Side-chain edits in a minibinder against a bacterial PadR family transcriptional regulator

The binder covered a patch of a bacterial PadR family transcriptional regulator where tyrosine, glycine and proline residues on helices lay beside basic residues on a strand and a loop. All structures and binding outcomes described here were computed predictions, not measurements.

Target sequence: MKRAEEFLPLSQATYYILLSLREVRHGYGIIKDVEEISHGEVSMGPGTLYGALGKLEKQSIITKSKEIKGDRRKFYELTFLGKEVLLLEFKRLNSLVDNAKEYIEQLEGENNDNKEV

Starting binder, 69 residues: SLERLERLLRLAQQAYENNDAERLEEIYSELARMQKAGPDDDIEDAANQVDFLIEAGEEKAKREAAENN

Computed backbone of the complex, before any changes:
């Protein structure tokens, strides 16, 4: 039995791929959505994409959807494990931000004092 | 072979850059024939990459047509 914790932390690219698969998508659709939700900060070519999708499929994090007759495009979706991995990574990232908040606010206050006119 | 797949992917990238949709489809068809003859993860991966380029090329052509009108 695989546990979602085993796959954390995710790379930034993998995180966005899983996020794009909140809906069933094919490869080009994944890349377009990743670029959109990351505001262009994450992009990848088809070689990198399909390498990542292959790995995620072997890990049972994603699976191919049922084929549509007349459509040769391969559609992917999150498995139950994939949804757990995505949610757990979001929680991990949120904790990182929460834990740092007090110290970052203090650091910003020091910078503002130094910039006083 | 991996050399053959690498060559086909290079040709597909060139065809995409040249807006040669017919050539892209020819390369995809070759990969599909290879996969049918002997299923292989590397052949499947290459075919998916070429199909990606076909769709990217179609979107590029649609955008260019809209800009010219």

The binder's third helix supplied most of the starting interface, with Phe52 lying against the target's helices. From the second helix, Glu25 and Tyr28 reached target Arg72. Each round edited the best design so far, called the parent sequence, and was compared with it.

In round 1, A56V produced far looser predicted binding. Ala56, on the third helix, had rested against target Tyr28, whereas the valine variant could not be placed reliably. This suggested little room for a branched side chain.

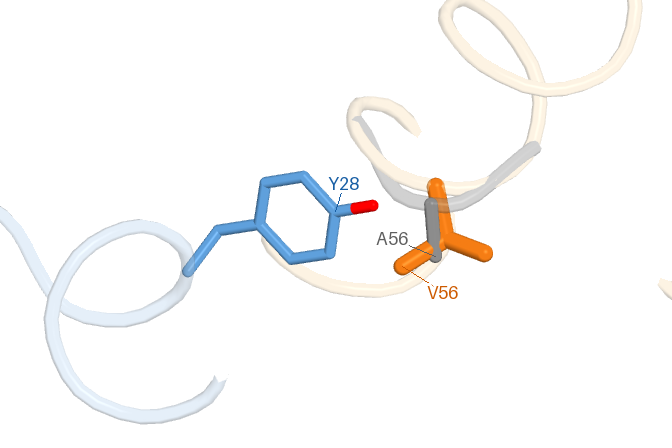
A56V beside target Tyr28, with the old side chain in gray, the new one in orange and the target in blue. The close-ups each come from a single predicted structure, whose polar contacts are dashed; a bond that most other predictions lack is treated as absent in the text.

Following Q49V/F52K in round 2, predicted binding was sharply reduced. Gln49 had touched target Pro46 and Gly47, next to the largely nonpolar patch under Phe52, and no dependable complex remained. Burying a charged lysine may have been costly, but the edits were not separated.

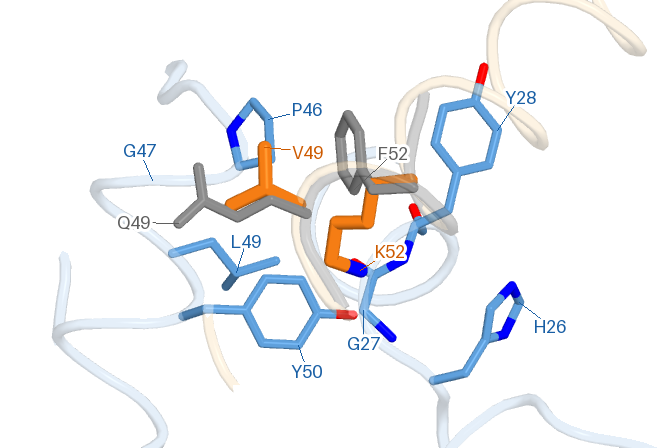
Q49V/F52K laid onto the earlier pose, with target residues including Tyr28, Pro46 and Tyr50.

On the round 3 prediction, N48E/A56N would make binding much weaker. The original side chains had packed against target Tyr50 and Tyr28, respectively. With both enlarged, the binder had no convincing placement, and either edit could have been responsible.

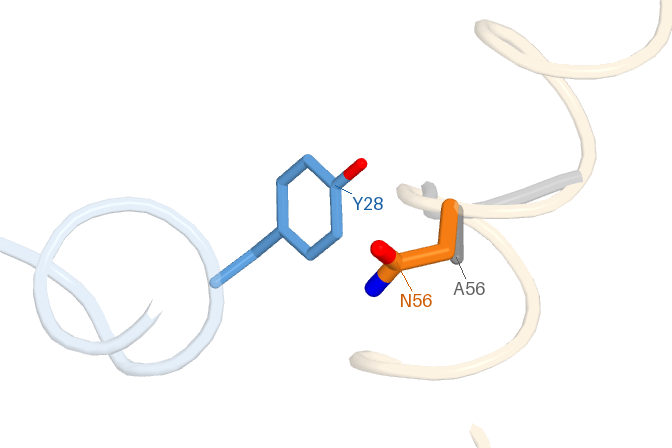
A56N laid onto the earlier pose, beside target Tyr28.

Round 4 evaluated S29E, which neither helped nor hurt modelled binding appreciably. Neither serine nor glutamate at this second-helix position kept contact with the target, and the edit was not retained.

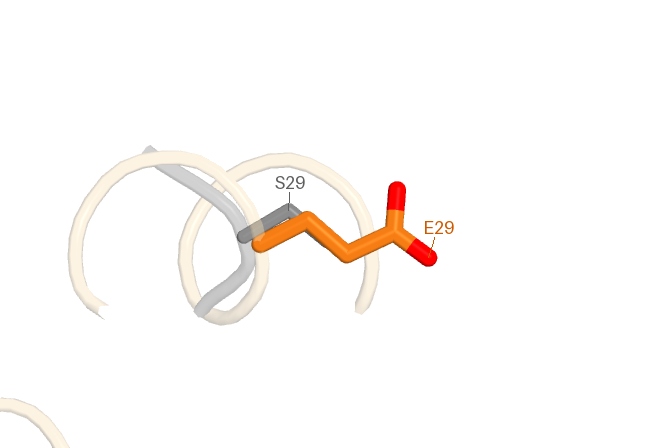
S29E, with no target residue near enough to be drawn.

When F52V was introduced in round 5, predicted binding improved. Valine kept the contacts with target Gly27, Tyr28 and Pro46 but gave up Ile31, Leu49 and Tyr50, although Ile31 returned in later models. A compact nonpolar group may have let the helix sit more comfortably. F52V entered the parent sequence.

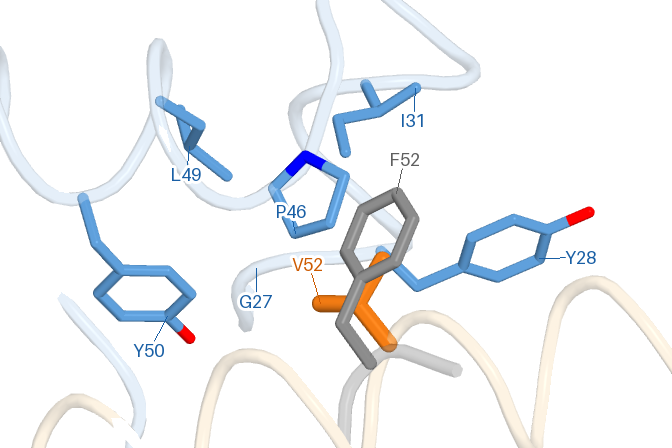
F52V among target Gly27, Tyr28, Ile31, Pro46, Leu49 and Tyr50.

In round 6, D51L produced tighter computed binding and was also kept. This third-helix position lost its salt bridge to target Arg72 but still packed against that residue. Leucine plausibly suited the hydrocarbon portion of the arginine side chain.

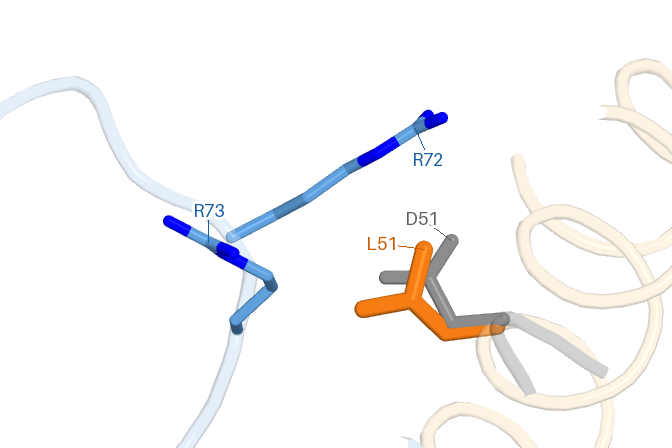
D51L beside target Arg72 and Arg73.

Following N48D in round 7, predicted binding was essentially unaltered. Aspartate stayed against target Tyr50, and both it and binder Glu44 gained salt bridges to target Lys74, while Val52 lost target Ile31. These changes may have offset one another. The parent sequence kept Asn48.

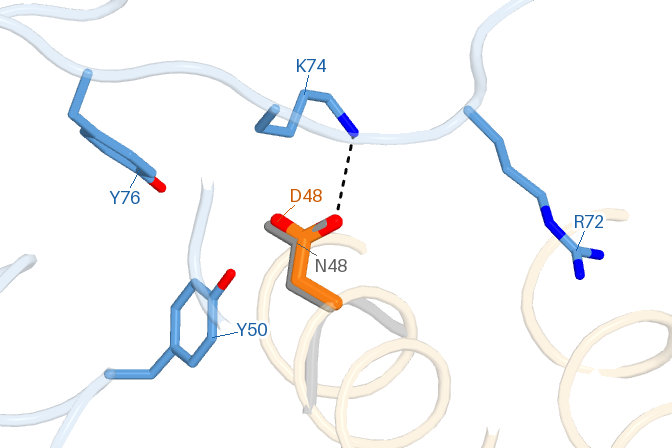
N48D with target Tyr50, Arg72, Lys74 and Tyr76.

On the round 8 prediction, A56I would make binding weaker. Isoleucine still met target Tyr28, but Gln49 lost a hydrogen bond to the backbone of target Gly47, and Val52 parted from target Ile31. The extra bulk may have nudged the helix away.

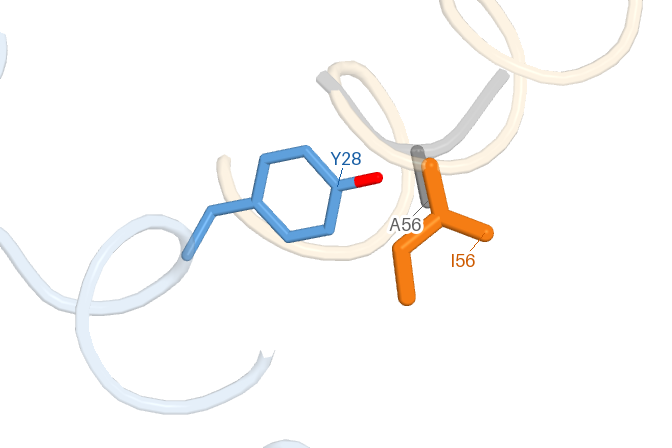
A56I beside target Tyr28.

Round 9 tested Y28D/N48I, which badly hurt predicted binding. Binder Tyr28 had lain against target Arg72, and Asn48 against target Tyr50. The variant yielded no trustworthy bound arrangement, so the loss could not be traced to either site.

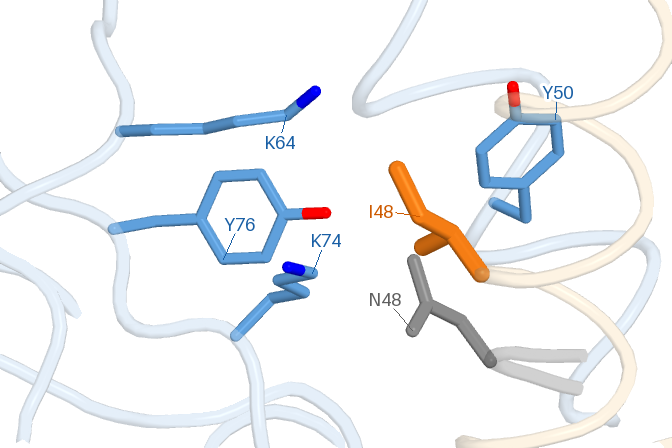
N48I with target Tyr50, Lys64, Lys74 and Tyr76.

When E25D was introduced in round 10, modelled binding declined steeply. The salt bridge from Glu25 to target Arg72 disappeared, as did the contact of Val52 with target Ile31. Aspartate preserved the charge but, being one methylene shorter, apparently lacked the reach.

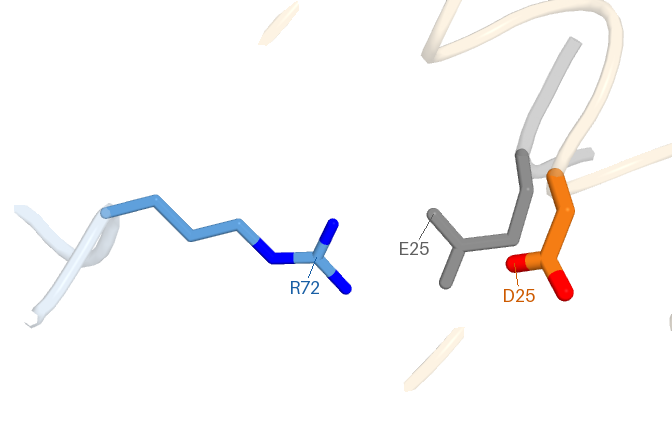
E25D with target Arg72.

In round 11, E25R/Q49H produced much looser predicted binding. Glu25 had paired with target Arg72, while Gln49 had contacted target Pro46, Gly47 and Tyr50. The variant's position on the target was uncertain. Repulsion between the arginines was a plausible cause, although histidine may also have contributed.

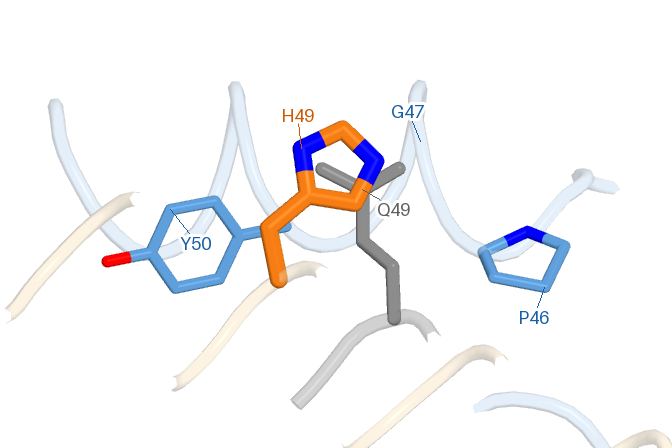
Q49H with target Pro46, Gly47 and Tyr50.

Following D40S/E59D in round 12, predicted binding was enhanced, and both edits joined the parent sequence. Loop position 40 made no lasting target contact before or after. On the third helix, Asp59 kept glutamate's hydrogen bond and packing with target Tyr28 and its salt bridge to target Lys32, but no longer packed against that lysine. The contacts did not explain the gain or assign it to one edit.

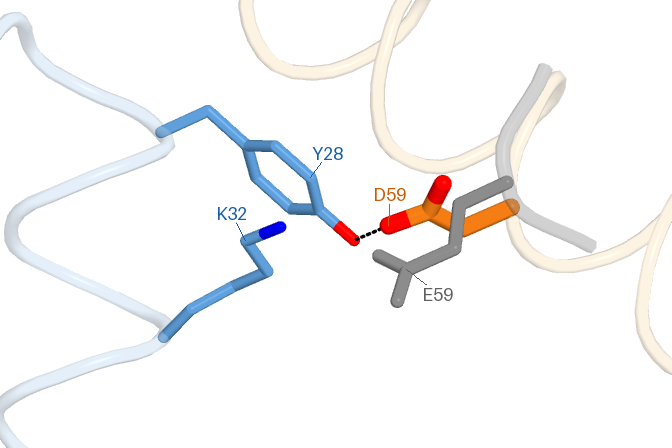
E59D with target Tyr28 and Lys32.

On the round 13 prediction, E25P/Q49K would make binding far weaker. The binder sat differently, with position 25 detached from target Arg72 and position 49 from target Pro46 and Tyr50. Proline may have disturbed the second helix besides removing a charge, but its effect was not isolated.

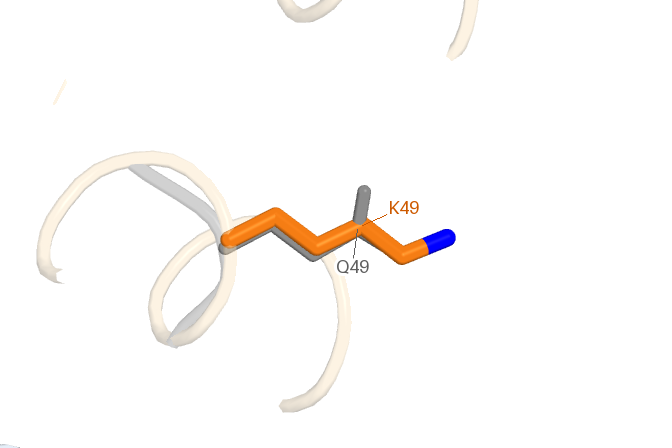
Q49K with the old binder laid onto the new pose and no target residue close enough to draw.

Round 14 examined I54F/A56Y, which greatly hurt computed binding. Position 54, on the third helix, only grazed target Arg72 in either form. Tyr56 kept alanine's contact with target Tyr28, reached target Pro46 and hydrogen-bonded to the backbone of target Met44. These added contacts left the loss unexplained, although it agreed with the other enlargements of Ala56.

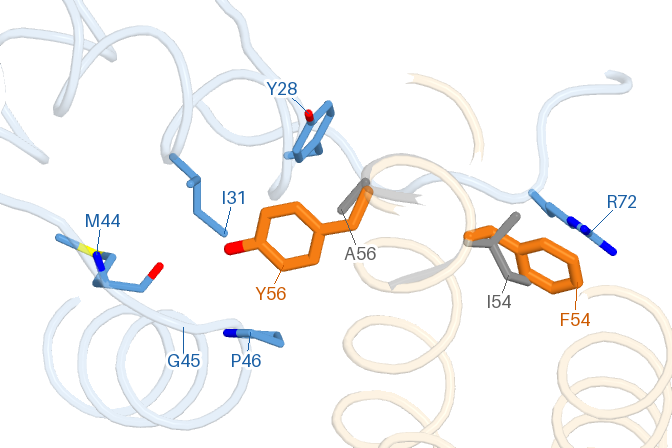
I54F/A56Y with target residues including Tyr28, Met44, Pro46 and Arg72.

When E25F was introduced in round 15, predicted binding fell markedly. The salt bridge to target Arg72 was gone, and the binder adopted another orientation with Phe25 against target Pro46 and Gly47. Together with E25D, this suggested that glutamate helped to fix the binder's position.

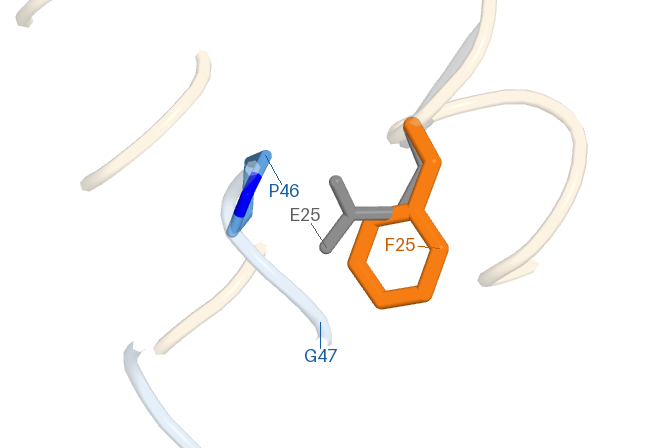
E25F near target Pro46 and Gly47, with the old binder laid onto the new pose.

In round 16, E55D produced far looser modelled binding. Glu55, on the third helix, had hydrogen-bonded to target His26 and leaned on target Tyr28, whereas the variant had no well-defined binding mode. The shorter acid probably could not span the same gap.

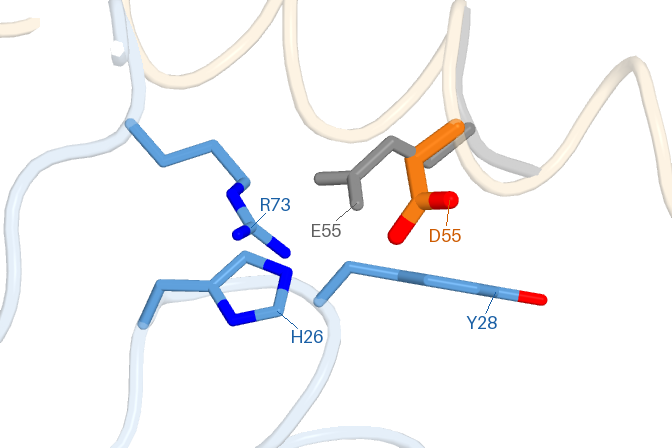
E55D laid onto the earlier pose, with target His26, Tyr28 and Arg73.

Following N48T in round 17, predicted binding was greatly reduced. Asn48 had packed against target Tyr50 and Lys74 in this parent sequence, and threonine retained only Tyr50. Because aspartate had been tolerated earlier, the shape it shared with asparagine appeared to matter more than charge.

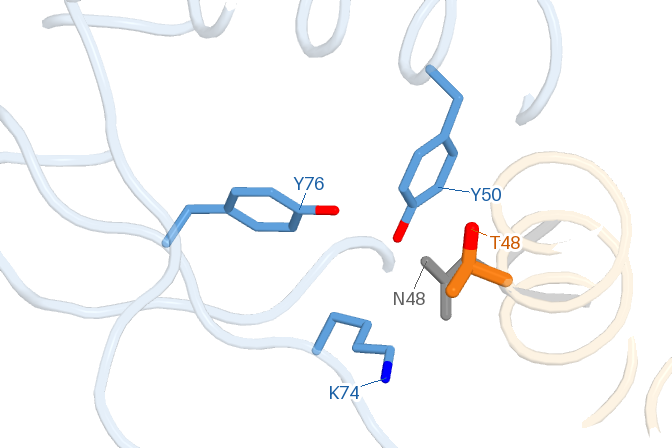
N48T with target Tyr50, Lys74 and Tyr76.

On the round 18 prediction, L51W/V52L would make binding much weaker. Leu51 had lain along target Arg72 and Arg73, and Val52 against target Gly27, Tyr28, Ile31 and Pro46. No credible complex emerged with the larger pair, possibly because of crowding at either site.

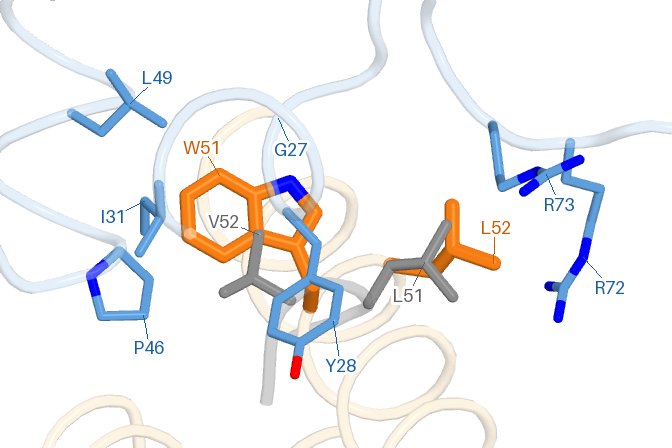
L51W/V52L with target residues including Tyr28, Pro46, Arg72 and Arg73.

The best design of the series came from round 12 and carried D40S/D51L/F52V/E59D. It was predicted to bind far better than the starting binder, and its interface was modelled with confidence.

Best binder sequence: SLERLERLLRLAQQAYENNDAERLEEIYSELARMQKAGPSDDIEDAANQVLVLIEAGEDKAKREAAENN

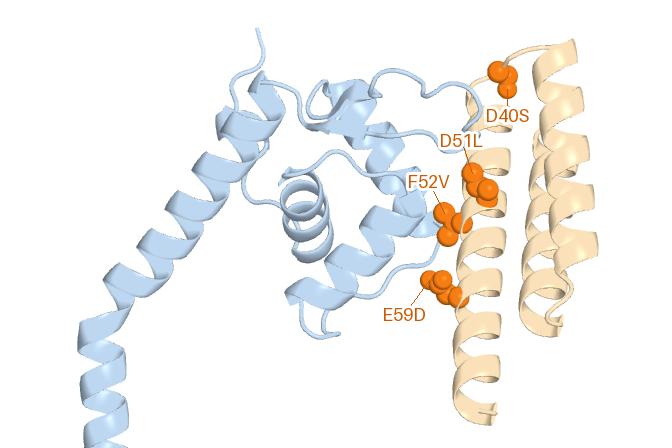
The whole final complex, with the target in pale blue, the binder in pale orange and side chains that differ from the start as orange spheres.

Overall, the predictions favored a third helix with compact side chains facing target Tyr28, namely valine at 52 and alanine at 56. Toward target Arg72, they favored leucine over aspartate at 51, together with a salt bridge from Glu25. Glutamate was also preferred at 55, reaching target His26, and asparagine or aspartate suited position 48 against target Tyr50. The interface further paired binder Tyr28 with target Arg72, Glu44 with target Lys64, Gln49 and Leu53 with target Pro46, and Asp59 with target Tyr28 and Lys32, although none of these binder positions was edited alone. The predictions argued against shortening Glu25 or Glu55, removing the charge at 25, placing threonine at 48, enlarging Ala56, or filling position 52 with a side chain as bulky as phenylalanine.